Minibinder design against a bacterial glyoxalase-like domain-containing protein

Target sequence: MRFELDHLFVCTAPGAPEAEKLVEFGLHEGPPNRHPGQGTANRRFAFANAMIELLWVSDAHEAQSERARRTLLWERWSGREAEASPFGICLRPADSSSTEPPFPAWQYRPTYLPDPLLMYIGDAGIEEPMWVYLDFMRRSQS

Starting binder sequence: MNSLDNAFQKLIDKLANKDSSVEDLEEAMDQFFEEISRQIVKSAKDSRKALIEVINQIGELLSELLEIIFEKKQ

All structures here are computed, and every effect on binding is a prediction drawn from them rather than a measurement.

The first mutant is F70Y, a large predicted regression from the starting design, which serves as the current lead. In helix 3 of the binder, F70 rests against target E18, K21 and L22. Tyrosine only grazes E18 and K21 and leaves L22, suggesting that the added hydroxyl keeps the ring from settling. Binder K72 picks up target F25, but the hydrogen bond from binder N56 to target E128 disappears.

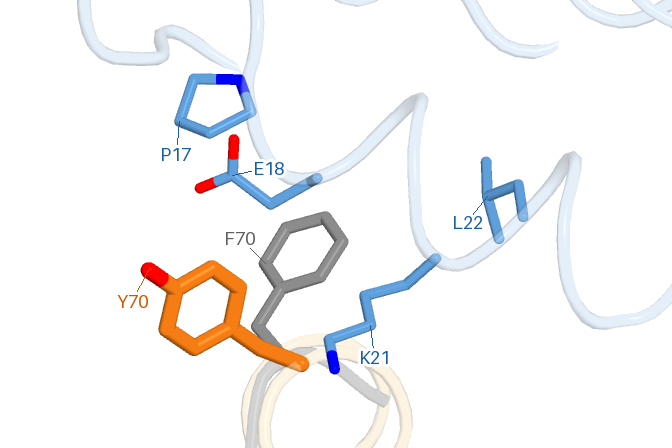
F70Y near target P17, E18, K21 and L22, with the old side chain gray, the new one orange and target residues blue. Each close-up shows one of several predicted models, with close polar atoms joined by dashes; only those that persist from model to model count as bonds in the text.

Relative to the current lead, I40K greatly weakens the predicted association with the target. I40, in binder helix 2, lies against the hydrophobic target strand residues F3 and L91. With lysine the model finds no reliable bound arrangement, so new contacts cannot be assigned. The likely difficulty is the cost of placing a charge on this nonpolar patch.

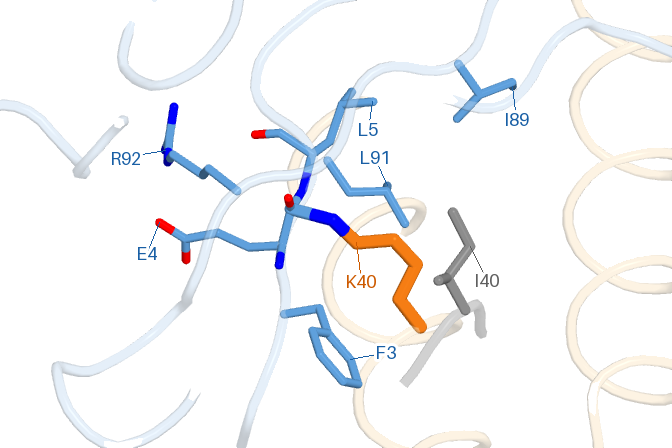
I40K with target F3, E4, L5, I89, L91 and R92.

Carrying L62G, the binder is expected to attach far less firmly. L62 reaches from helix 3 to target L8 and F87, whereas glycine keeps only a faint contact with F87. Binder N56 also parts from target E128. Removing the side chain probably leaves a hydrophobic gap, and glycine tends to destabilize helices as well.

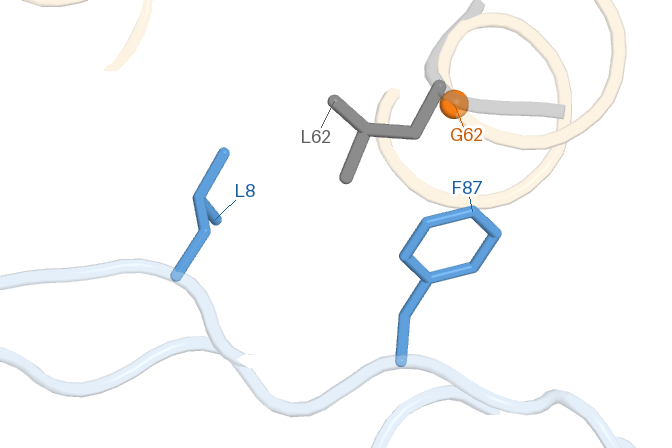
L62G with target L8 and F87.

The L62I mutant is a large predicted step back from the current lead. Isoleucine still meets target L8 and F87, but binder L66 loses target F87 and binder N56 loses target E128. Isoleucine has the volume of leucine but branches closer to the backbone, which may shift how helix 3 sits. Together with the glycine mutant, this suggests that position 62 depends on shape as well as hydrophobicity.

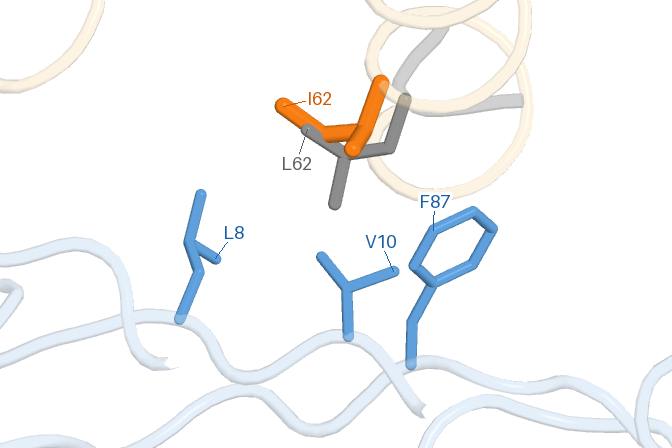
L62I with target L8, V10 and F87.

Compared with the current lead, F33W sharply weakens the modeled association. F33, in binder helix 2, sits in a hydrophobic pocket formed by target L5, L8, F47, A50 and I52. Tryptophan touches the same residues, so the local contacts alone do not explain the drop. Binder N56 does come away from target E128, and the larger ring may be propping the binder out of position.

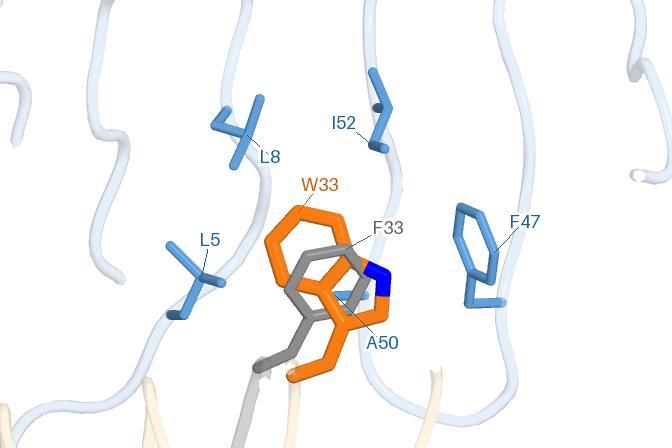
F33W with target L5, L8, F47, A50 and I52.

With I36G, the binder is predicted to hold the target much less firmly. I36 covers target L5 from helix 2, and glycine makes no lasting contact. Helix 3 also rearranges its contacts: binder I58 gains target L8 and L62 gains V10, while binder L66 loses target F87 and N56 loses E128. The isoleucine therefore seems to support the seating of both helices.

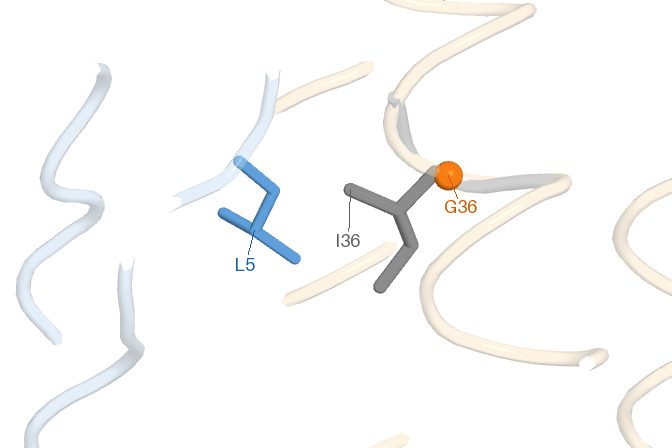
I36G with target L5.

For I40D, the prediction is a large regression from the current lead. Aspartate gives up the isoleucine's contacts with target F3 and L91 and finds no stable partner. A new contact between binder E26 and target L27 does not make up for this. Both charges have now fared badly at position 40, which points to a need for a nonpolar side chain.

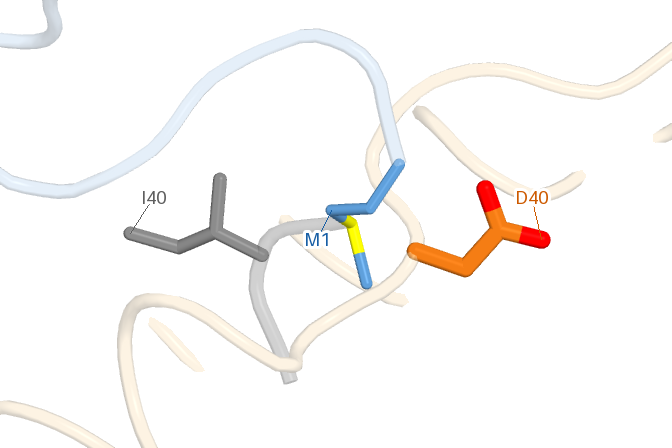
I40D with target M1, the old binder overlaid on the new pose.

Relative to the current lead, L66V strengthens the predicted association. In helix 3, L66 touches target V10 and F87, and in this model the shorter valine keeps only F87. The contacts do not explain the gain, though a smaller hydrophobic side chain may let the helix settle with less crowding. L66V is carried forward in the new current lead.

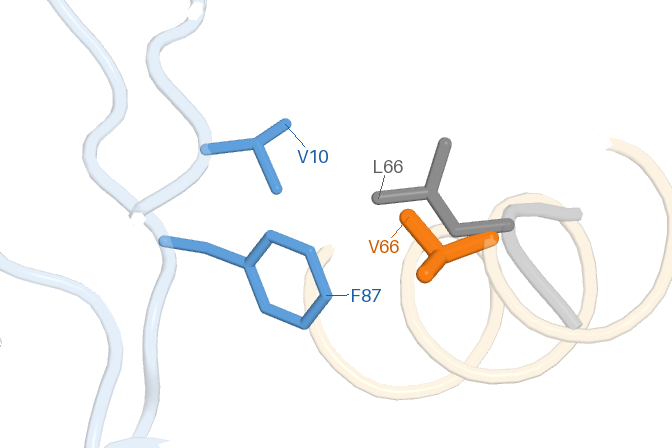
L66V with target V10 and F87.

Carrying I55F, the binder is expected to attach more firmly. I55, in helix 3, contacts target I89, P129 and W131. Phenylalanine retains I89 and W131 and trades P129 for F103. Its broad ring plausibly fills this hydrophobic site better and pairs well with the target's aromatic side chains. The current lead becomes L66V+I55F.

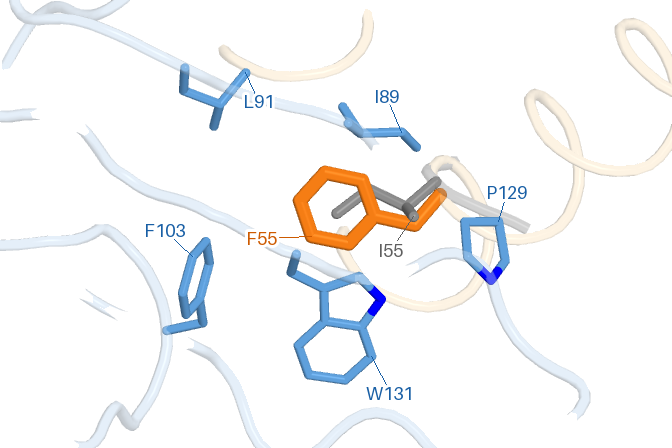
I55F with target I89, L91, F103, P129 and W131.

The F33G mutant is a large computed regression from the current lead. Glycine vacates the pocket of target L5, L8, F47, A50 and I52, leaving just a slight touch on L5. Binder E26 gains target F47 and I69 gains F25, while binder V22 loses target L27 and N56 loses E128. The pocket appears to need filling, and the earlier tryptophan result suggests it also limits size.

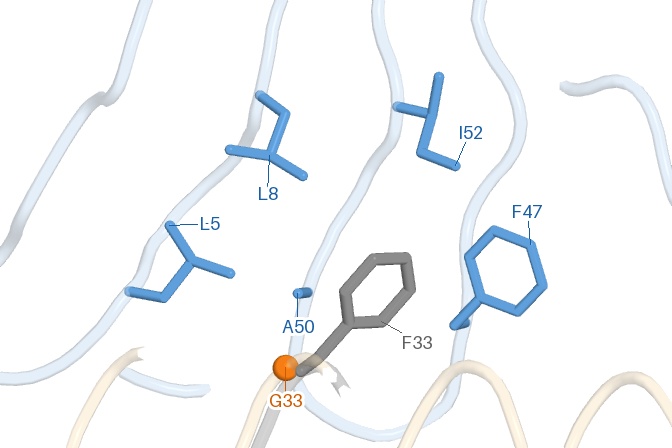
F33G with target L5, L8, F47, A50 and I52.

Against the current lead, F55V weakens the predicted association. Valine touches target P129 and W131 but cannot reach I89 or F103. Binder I40 also loses target F3, and binder N56 loses target E128. Phenylalanine has outperformed both isoleucine and valine here, consistent with a site that rewards a large, flat hydrophobic group.

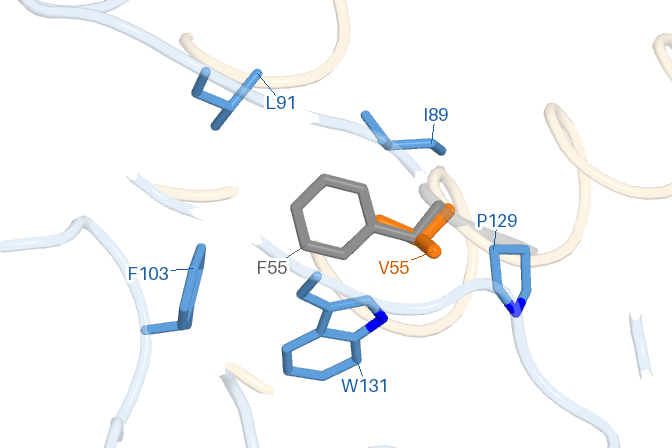
F55V with target I89, L91, F103, P129 and W131.

With Q74N, the binder is expected to attach about as firmly as before. Position 74 lies in the loop at the binder's C-terminus, and neither glutamine nor asparagine keeps a contact with the target. Shortening a polar side chain away from the interface would be expected to matter little. The replacement is not kept.

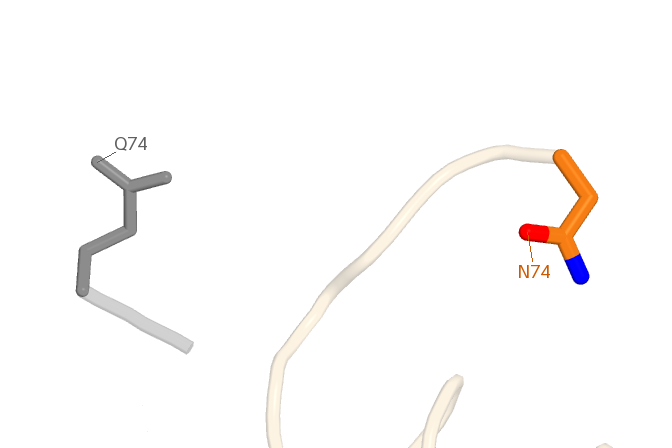
Q74N, with the old binder overlaid on the new pose and no target residue near enough to draw.

F33W, now made on the L66V+I55F background, is a large predicted regression from the current lead. Tryptophan again meets target L5, L8, F47, A50 and I52. Around it, binder V22 and L25 lose target L27 and binder L51 loses target F103, while binder M29 gains target L27 and I69 gains F25. These scattered shifts fit the idea that an oversized ring displaces the binder even while reaching the same pocket.

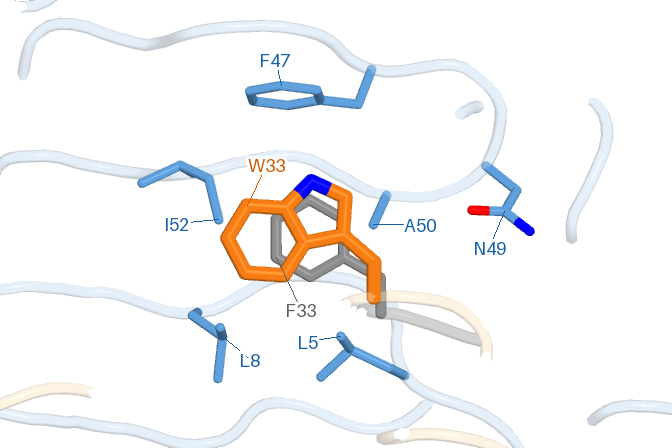
F33W with target L5, L8, F47, N49, A50 and I52.

Relative to the current lead, D30E leaves the predicted association essentially unaltered. D30, in helix 2, touches target A48 and hydrogen bonds to its backbone. Glutamate keeps both interactions, adds contact with target F47 and N49, and forms a backbone hydrogen bond with N49. Binder E26 also reaches target F47. The extra contacts bring no clear benefit, perhaps because either acid supplies the bond to A48, and D30 stays.

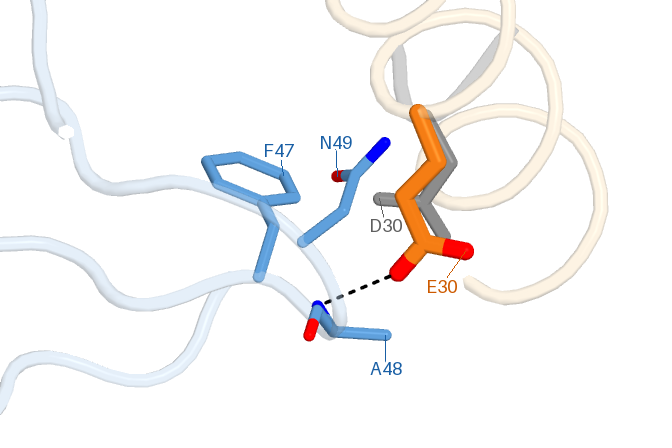
D30E with target F47, A48 and N49.

Carrying F70R, the binder is predicted to attach with roughly equal firmness. Arginine gives up the ring's contacts with target K21 and L22 but lies against E18 and forms a salt bridge with it. Binder E26 gains target L27, and binder V66 loses target F87. The charge pair may offset the lost packing, a compensation that tyrosine lacked on the starting background. The current lead keeps F70.

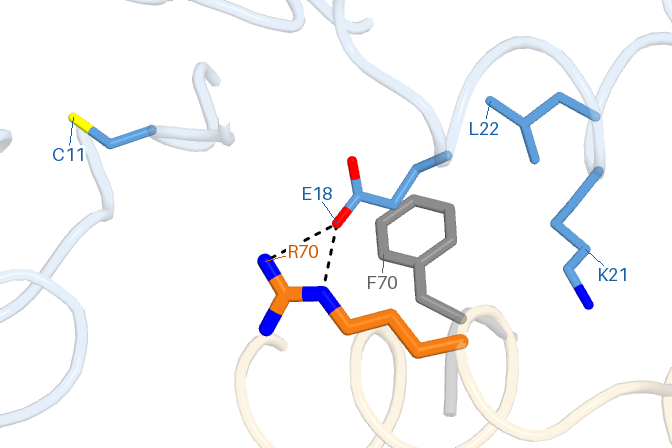
F70R with target C11, E18, K21 and L22.

The I58M mutant is a predicted step back from the current lead. Both isoleucine and methionine contact target I89 from helix 3. Binder I69 gains target F25, but binder N56 loses its hydrogen bond and packing with target E128. The local contact gives no explanation, although the longer, more flexible methionine may brace the helix less well.

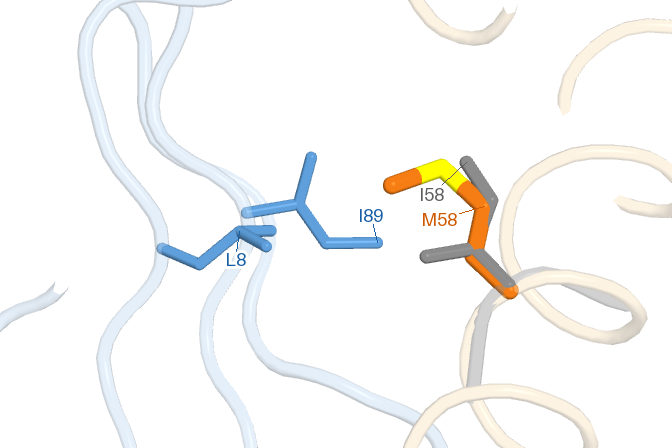
I58M with target L8 and I89.

Compared with the current lead, I52R makes little difference to the modeled association. Binder I52, in helix 3, leans on target W131. Arginine preserves that contact and adds a salt bridge to target E128. The cost of stripping water from the two charges may cancel what their pairing gains, and the replacement is not adopted.

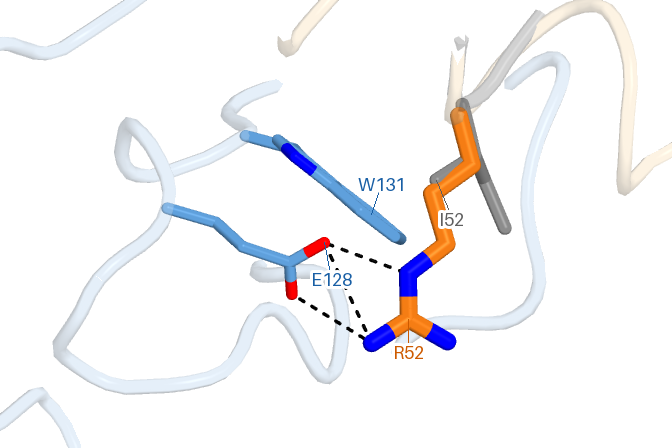
I52R with target E128 and W131.

The best design overall is L66V+I55F, which is predicted to bind far better than the starting design and has a confidently modeled interface. In this final model, binder V66 touches target V10 as well as F87, so its earlier loss of V10 is not a fixed feature of valine.

Final binder sequence: MNSLDNAFQKLIDKLANKDSSVEDLEEAMDQFFEEISRQIVKSAKDSRKALIEVFNQIGELLSELVEIIFEKKQ

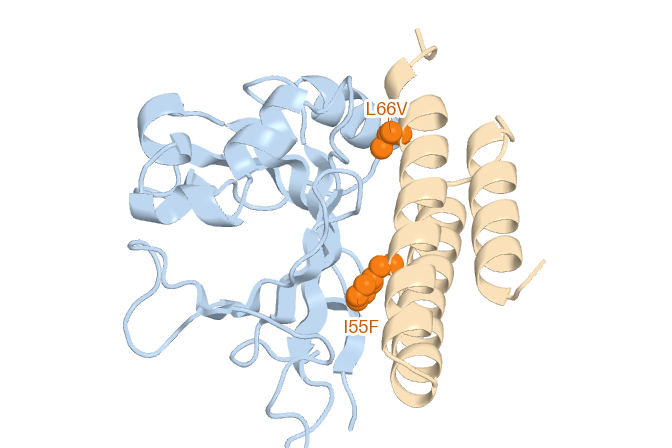
The whole final complex, with the target pale blue, the binder pale orange and the side chains that differ from the start as orange spheres.

The predictions favor a binder that covers the target's hydrophobic strands with closely fitted side chains from helices 2 and 3. On helix 2, they favor phenylalanine at 33 in the pocket of target L5, L8, F47, A50 and I52, isoleucine at 36 over target L5, and a nonpolar residue at 40 against target F3 and L91. On helix 3, they favor phenylalanine at 55 among target I89, F103 and W131, isoleucine at 58 against target I89, leucine at 62 against target L8 and F87, and the compact valine at 66.

Polar contacts border this core. Binder D30 and S37 hydrogen bond to the target backbone, and binder E34 pairs with target N49 and R139. The bond from binder N56 to target E128 vanishes in many mutants predicted to be weaker, though it may simply signal a well-seated helix. Glutamate at 30, arginine at 52 or 70 and asparagine at 74 are tolerated without a predicted gain.

The predictions argue against glycine at 33, 36 or 62, either charge at 40, and a small side chain at 55. They also disfavor the seemingly conservative replacements F33W, I58M, L62I and F70Y, which suggests that this target asks for the right shape as much as the right chemistry.